A glutamate on the face of a helix, flanked by leucines, a threonine and a lysine, was the most distinctive residue of the site examined here. The target was a helix-turn-helix transcriptional regulator from Acinetobacter, possibly a single domain of it, and the binder was a nanobody. All structures and outcomes were computed rather than measured, so the effects on binding, however credible, remain predictions.

Target sequence: MTYKDEFFPLEGTLFLEKCAALIKEERLSRKLRQQDICEMVNISLSTFKRLEQASPKVELGSFIKVLWYLNILDDISKVLPTPNKDIDSQRVRLKKISWEDF

Starting nanobody sequence: QVQLQESGGGLVQAGGSLRLSCAASGRTSRIVAVGWFRQAPGKEREFVATVFTISGKTVYADFVKGRFTLSRDNAKNMVYLQMNSLKPEDTAVYYCGALTPRSISLAVEEYDYWGQGTQVTVSS

Structure prediction before any mutation:
């Protein structure tokens, strides 16, 4: 088994299907070819095609640049909650075993 | 705006095979996934399998155990469920359902469109 074929959540697949549909719809509504977007955000055509195929293997920066260019990124950003939890430590460490435990 | 029609049901002996078809019409560009569900008398509708429209990824219920295979013909807006090694326990009305972009999960209640169902009967 390779890392590339491991677990991927079904909700993630659904999310990528929705993103692919939105990307294609917005591109076509603006009368853009796939190559036109690739030139604007500096990604390969093969990378863009994978985005419109709902591939989970597209590099994150490329994904974000396309969402940004098509004005989809703002819609996603609006639904992210603001971090607001009180955090006592900036680091989590493994519990140490002390001699008192014996 | 989306219509689904199942076909291919019937009577078959245990160990036999059937191929169910789900034909989609209307605003089919809005379909994100097509799923198959089944309902035996007195029971709730249970998930069988789903295929995602763009990626082609398939998901099967555990009881399928490799006996059923989903496939699709995008040019015809058809989804097929090939059912092999049928058992009497597979007897049910089989429904296809369509998931649209407004859905946030694969739960049965997220499917907005359903066909009328097709009866599958497996004799022992």
């Amino acid at each position: 088994m390779t890392y590339k074929d491991e677990f991927f959540p079904l909700e993630g697949t659904l999310f990528l299907e929705k993103c692919a549909a939105l990307i294609k719809e917005e591109r076509l509504s603006r009368k853009l070819r796939q190559q036109d977007i690739c030139e604007m955000v500096n990604i390969s055509l093969s990378t863009f095609k994978r985005l419109e195929q709902a591939s989970p293997k597209v590099e994150l920066g490329s994904f974000i640049k396309v969402l940004w260019y098509l004005n989809i990124l703002d819609d996603i950003s609006k639904v992210l909650p603001t971090p607001n939890k009180d955090i006592d430590s900036q680091r989590v460490r493994l519990k140490k075993i002390s001699w008192e435990d014996f | 705006q989306v219509q689904l029609q199942e076909s291919g049901g019937g009577l078959v002996q245990a160990g036999g095979s059937l191929r169910l078809s789900c034909a989609a019409s209307g605003r089919t560009s809005r379909i994100v996934a097509v799923g198959w569900f089944r309902q035996a008398p007195g029971k709730e509708r249970e998930f069988v399998a789903t295929v995602f429209t763009i990626s082609g990824k398939t998901v099967y219920a555990d009881f399928v155990k490799g006996r059923f295979t989903l496939s699709r013909d995008n040019a015809k807006n058809m989804v097929y469920l090939q059912m092999n090694s049928l058992k009497p326990e597979d007897t049910a009305v089989y429904y296809c359902g369509a998931l649209t972009p407004r859905s946030i999960s694969l739960a049965v209640e997220e499917y907005d469109y359903w066909g009328q169902g097709t009866q599958v009967t497996v004799s022992s």

Residues are numbered sequentially along each chain, not by an antibody scheme, and all substitutions were in the binder. Initially, its CDR2 loop met the target's glutamate, Glu17, through Phe52, Ile54 and Ser55, while CDR3 reached the target's Leu10 and Lys18. Each step was made from, and compared with, the running best, at first the starting design.

## Step 1: Three CDR3 positions

L99Y, A107P and V108Y together were far inferior by the score. The binder's Leu99 had only grazed the target's Leu14, and Ala107 and Val108 had made no lasting contact. The variant could not be placed reliably on the target, leaving the responsible substitution unidentified.

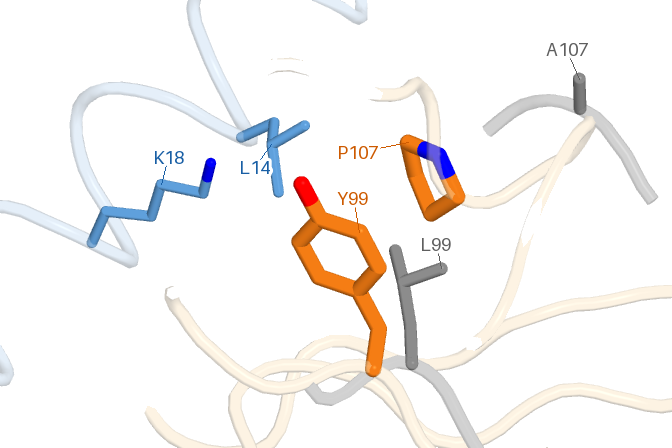
L99Y and A107P with the target's Leu14 and Lys18; in the close-ups, old side chains are gray, new ones orange and target residues blue. In every panel, a dashed line is a polar contact in that particular model; only those that persist from model to model count as bonds in the text.

## Step 2: Aromatics in two loops

S55F, V59Y and S105F gave a far inferior score. In CDR2, Ser55 had hydrogen-bonded to the target's Glu17 through backbone and side chain, and Val59 had rested against Leu10; in CDR3, Ser105 had skimmed Leu14. No dependable pose emerged. Losing the Ser55 hydroxyl was one possible cause, and the added bulk another.

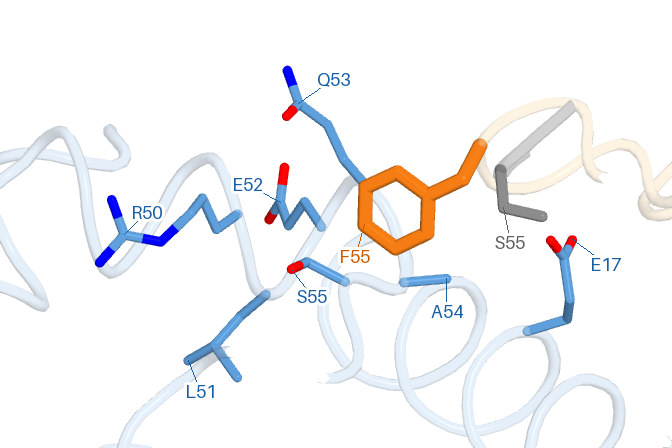
S55F, laid onto the earlier pose, with the target's Glu17 and Arg50 to Ser55.

## Step 3: Tryptophan and two arginines

The combination of I54W, K57R and P101R was far inferior by the score. The binder's Ile54 had lain against the target's Glu17, Ala20, Ala21 and Gln53, Lys57 had hydrogen-bonded to Thr13, and Pro101 had made a backbone hydrogen bond to Lys18. Three contact points were enlarged at once, perhaps crowding the interface, and the placement became uncertain.

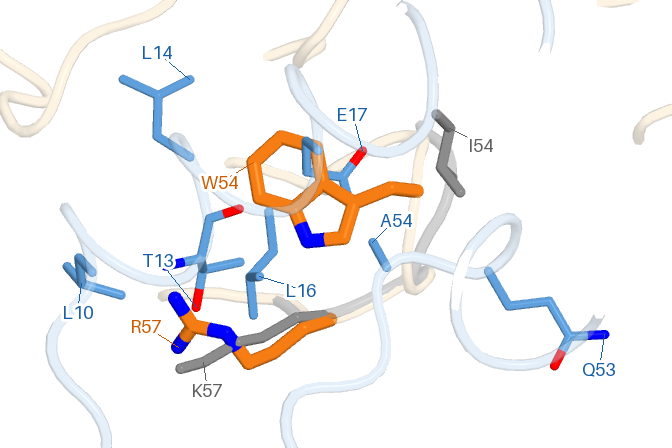
I54W and K57R, laid onto the earlier pose, with target residues including Thr13, Glu17 and Gln53.

## Step 4: Tyrosine at 99

L99Y alone scored as far inferior, again without a trustworthy pose. It was therefore sufficient to account for step 1. The binder's leucine had hardly reached the target's Leu14, so the larger ring may have disturbed the shape of CDR3.

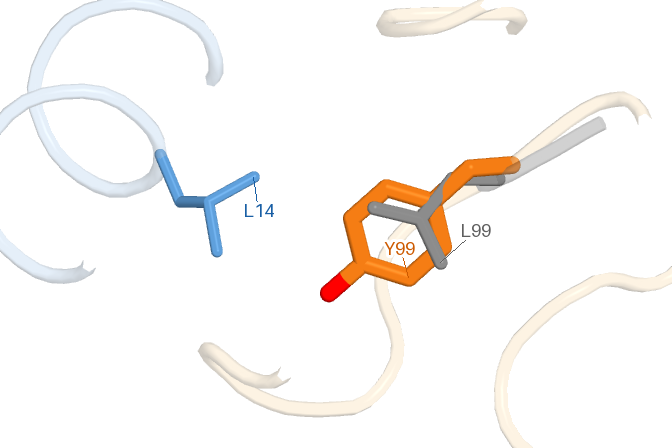
L99Y with the target's Leu14.

## Step 5: Positions 55, 56 and 106

With S55W, G56M and L106I, the score was far inferior and the pose unresolved. Besides removing the Ser55 hydroxyl, this variant replaced a flexible CDR2 glycine beside the target's Glu17 and reshaped the CDR3 side chain resting on Leu10. Their effects could not be separated.

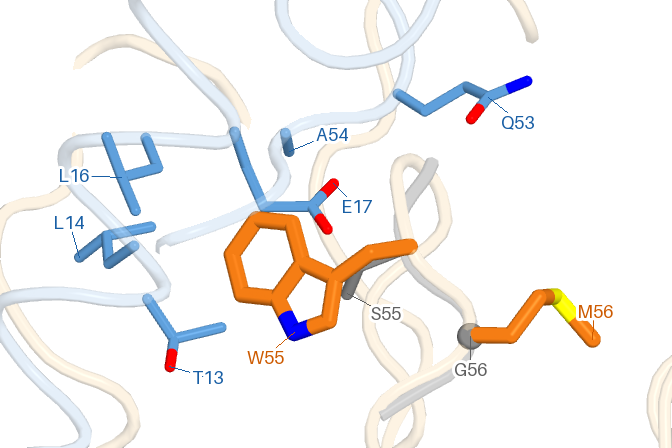
S55W and G56M, laid onto the earlier pose, with target residues including Glu17 and Gln53.

## Step 6: Asparagine at 55

S55N was far inferior by the score. Asparagine can donate hydrogen bonds, as the binder's serine had done to the target's Glu17, yet no reliable complex was predicted. Polarity alone seemed insufficient, and the size and reach of the donor probably mattered.

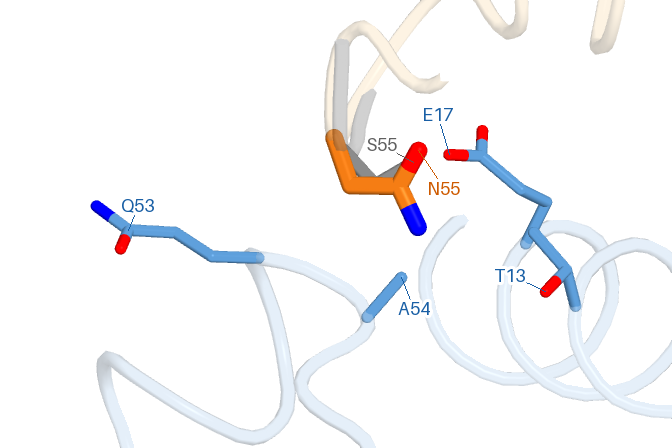
S55N with the target's Thr13, Glu17, Gln53 and Ala54.

## Step 7: Three CDR2 positions

The score placed F52H, T53Y and K57H far below the running best. The binder's Phe52 had covered the target's Thr13, Leu14 and Glu17, Thr53 had brushed Glu17, and Lys57 had bonded to Thr13. No convincing pose remained. Histidine may have been too polar to replace the phenyl ring and too short to replace lysine, though neither was tested alone.

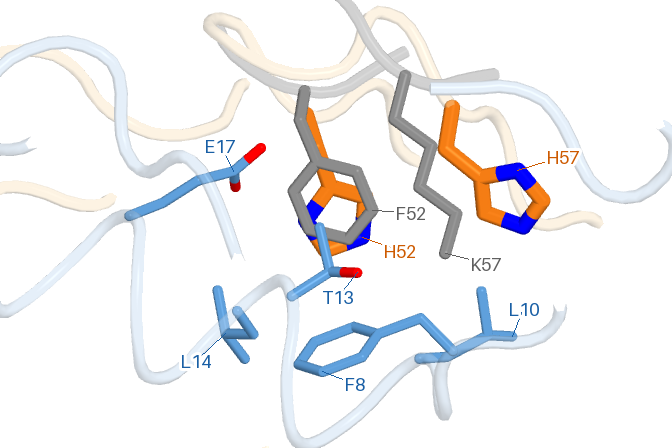
F52H and K57H with the target's Phe8, Leu10, Thr13, Leu14 and Glu17.

## Step 8: The middle of CDR3

P101V, I104G and S105N left the score essentially unchanged. The binder's Val101 kept the backbone hydrogen bond to the target's Lys18, and positions 104 and 105 still only grazed Leu14. These side chains appeared peripheral, although opposing effects could have cancelled.

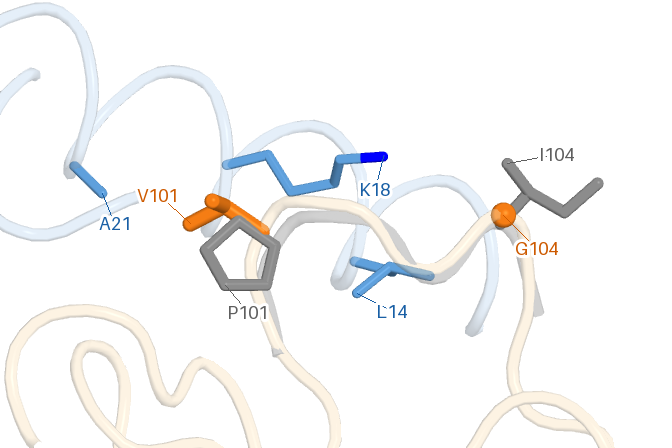
P101V and I104G with the target's Leu14, Lys18 and Ala21.

## Step 9: Leucine at 55

By the score, S55L was far inferior, and the binder found no settled position. Leucine offered no side-chain donor to the target's Glu17 and, like asparagine, presumably needed more room than serine.

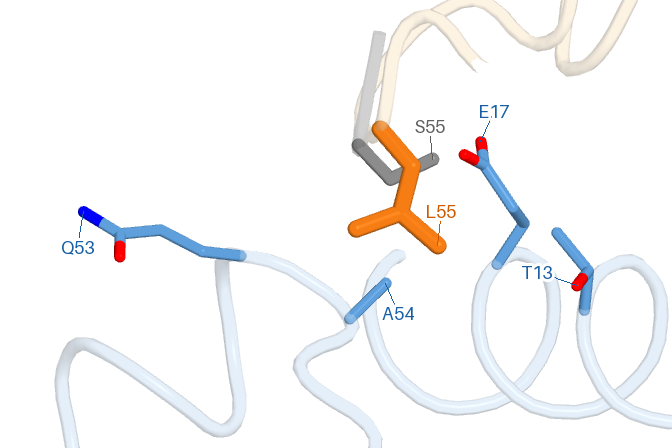
S55L with the target's Thr13, Glu17, Gln53 and Ala54.

## Step 10: Glycine at 102

R102G was inferior by the score and yielded no dependable pose. The binder's Arg102 had only marginally contacted the target's Lys18, so the contacts did not explain the loss. Glycine may have loosened CDR3.

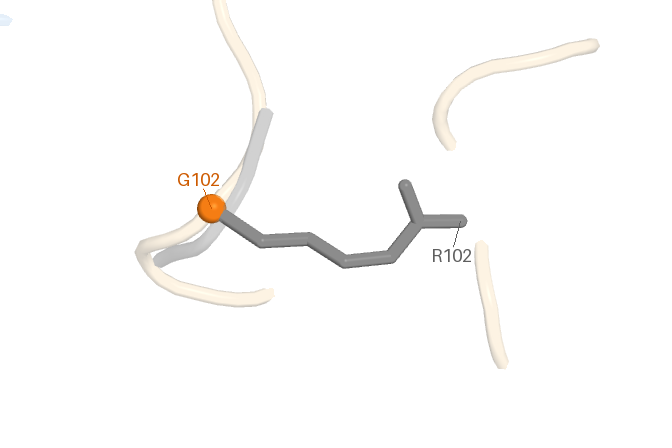
R102G, with no target residue close enough to be drawn.

## Step 11: Positions 55, 104 and 107

S55T, I104R and A107P produced an inferior score and an uncertain placement. Threonine retained a hydroxyl for the target's Glu17 but added a methyl branch, while arginine introduced positive charge where the binder's Ile104 had brushed Lys18. Either could have contributed, as could the proline.

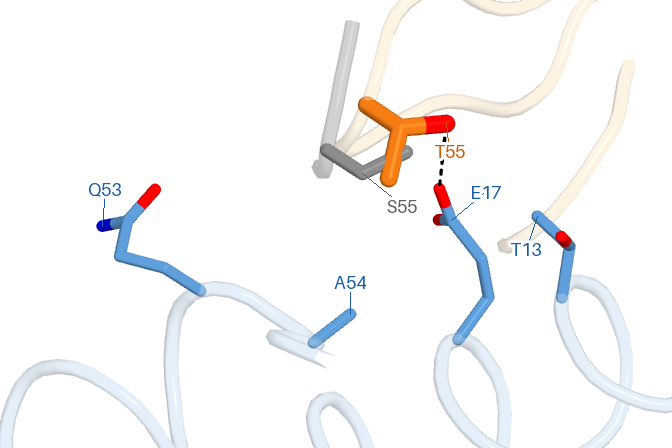
S55T with the target's Thr13, Glu17, Gln53 and Ala54.

## Step 12: Positions 54, 107 and 108

I54H, A107P and V108Y were together superior by the score, and this variant became the running best. The binder's His54 preserved the packing and backbone bond of isoleucine and added a side-chain hydrogen bond to the target's Glu17. Previously idle positions also engaged, with Pro107 against the target's Leu10 and Leu14 and Tyr108 against Leu10.

The binder's Phe52 gained contact with Leu10, and Leu99 with Leu14, whereas Pro101 lost its bond to Lys18 and Leu106 its packing on Leu10. Both the extra hydrogen bond and the new nonpolar contacts plausibly helped, but no substitution could be credited individually.

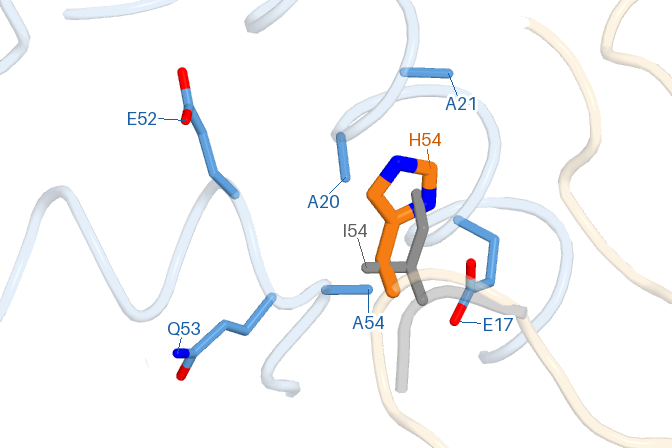
I54H with target residues including Glu17, Ala20, Ala21 and Gln53.

## Step 13: Positions 52, 53 and 99

F52W, T53N and L99Y were far inferior by the score. The binder's Phe52 had by now spanned the target's Leu10, Thr13, Leu14 and Glu17, with Thr53 at the edge of Glu17 and Leu99 against Leu14. The pose became unreliable, as it had with L99Y alone, so little could be concluded about the other two substitutions.

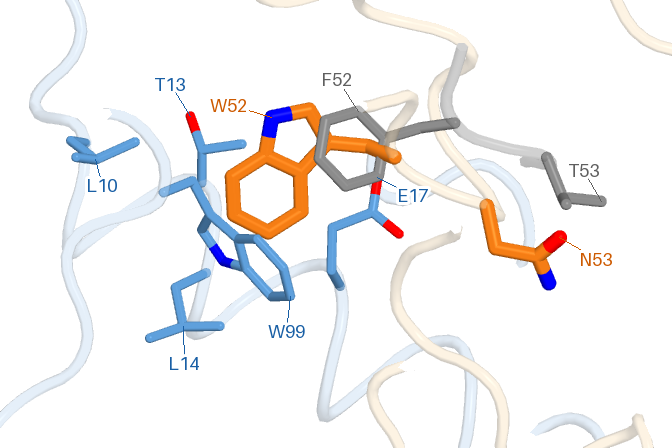
F52W and T53N with the target's Leu10, Thr13, Leu14, Glu17 and Trp99.

## Step 14: Positions 30, 101 and 107

R30D, P101L and P107L were roughly level with the running best by the score, and were not retained. In CDR1, Arg30 had formed a salt bridge with the target's Glu25, which aspartate replaced with a like-charge pairing. The binder's Leu107 made no steady contact, and Phe52, Leu99 and Tyr108 lost packing on the target's leucines. However, Leu101 made a backbone bond to Lys18 and lay against Lys18 and Leu22, while Leu106 returned to Leu10. Gains and losses may have balanced.

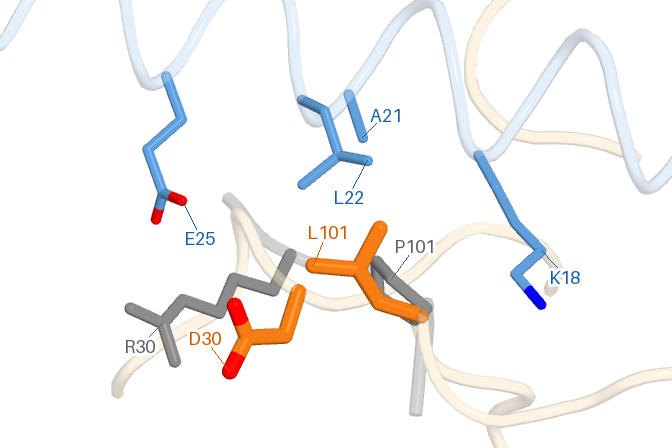
P101L and R30D with the target's Lys18, Ala21, Leu22 and Glu25.

## Step 15: Aspartate at 55

S55D gave a far inferior score, with no credible pose. The binder's hydroxyl donor became a carboxylate, which would be expected to repel the target's Glu17. Since neutral replacements had also fared badly, charge was probably only part of the cause.

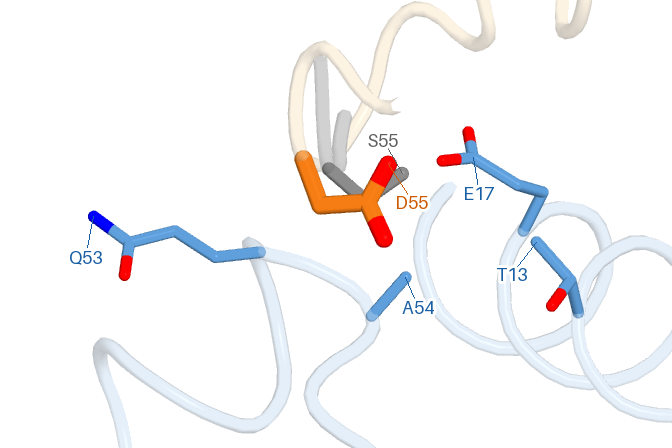
S55D, laid onto the earlier pose, with the target's Thr13, Glu17, Gln53 and Ala54.

## Step 16: Positions 54, 103 and 104

H54Y, S103W and I104E proved far inferior by the score, and the complex was poorly defined. The binder's His54 had bonded to the target's Glu17, Ser103 had made a backbone bond to Lys18, and Ile104 had skimmed that lysine. Like tryptophan earlier, tyrosine may have been too large at position 54, but neither was tested in isolation.

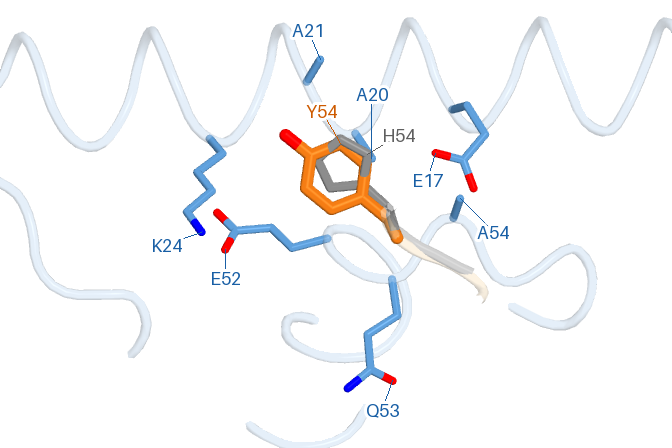
H54Y, laid onto the earlier pose, with target residues including Glu17, Ala20, Ala21 and Gln53.

## Step 17: Valine at 101

P101V alone was far superior by the score and became the running best. Like proline, the binder's valine only grazed the target's Lys18 and Ala21, so its own contacts did not explain the gain. Elsewhere, Ser55 acquired a backbone-to-backbone hydrogen bond with the target's Gln53 and Leu106 regained Leu10, while Phe52 released Leu10 and Leu99 released Leu14.

Removing the proline's constraint may have let the binder seat differently. The same substitution had brought no net gain in step 8, suggesting that its benefit depended on the surrounding sequence.

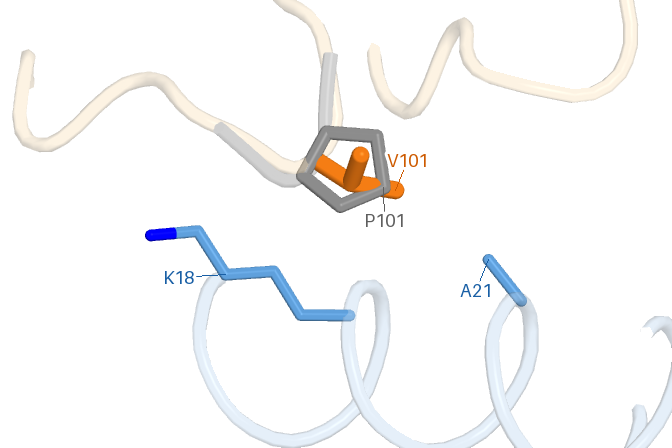
P101V with the target's Lys18 and Ala21.

## Step 18: Isoleucine at 106

L106I was inferior by the score. The binder's leucine had lain against the target's Leu10 and Glu11, whereas isoleucine reached only Glu11. Pro107 also lost Leu10, and Ser55 its bond to Gln53. Branching nearer the backbone apparently suited this surface less well, with effects extending to CDR2.

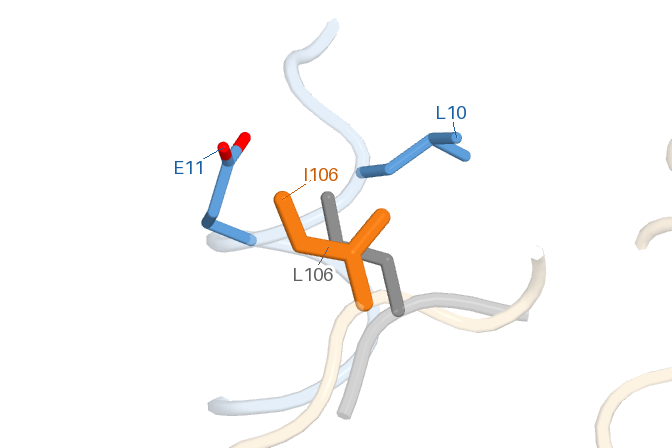
L106I with the target's Leu10 and Glu11.

## What the predictions favored

The best design overall came from step 17 and carried I54H, P101V, A107P and V108Y. It was far superior to the start by the score, although its predicted interface was only moderately confident.

Final nanobody sequence: QVQLQESGGGLVQAGGSLRLSCAASGRTSRIVAVGWFRQAPGKEREFVATVFTHSGKTVYADFVKGRFTLSRDNAKNMVYLQMNSLKPEDTAVYYCGALTVRSISLPYEEYDYWGQGTQVTVSS

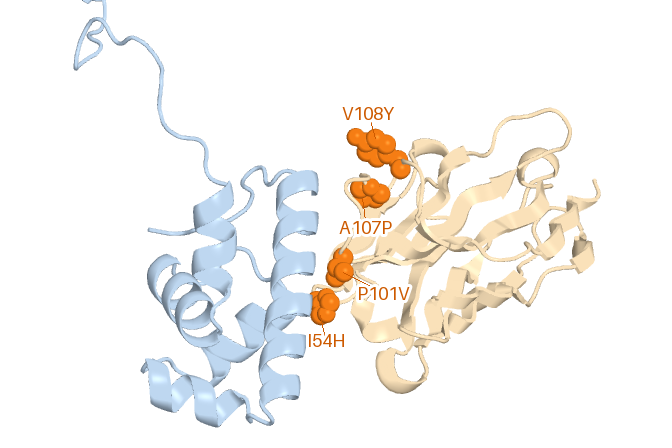
The whole final complex, with the target pale blue, the binder pale orange and side chains that differ from the start as orange spheres.

The predictions favored surrounding the target's Glu17 with compact hydrogen-bond donors, the binder's His54 and Ser55, backed by nonpolar packing from Val32 and Phe52. The binder's Lys57 supplied a hydrogen bond to Thr13, while backbone bonds linked Ser103 to Lys18 and Ser55 to Gln53. The target's Leu10 suited nonpolar partners, specifically leucine at binder position 106 beside Pro107. In this setting, valine was preferred to proline at 101.

The predictions disfavored every tested replacement of the binder's Ser55, most clearly asparagine, leucine and aspartate, along with tyrosine at 99, glycine at 102 and isoleucine at 106. Larger aromatics at 52 and 54 also appeared best avoided, though that evidence came only from combined substitutions.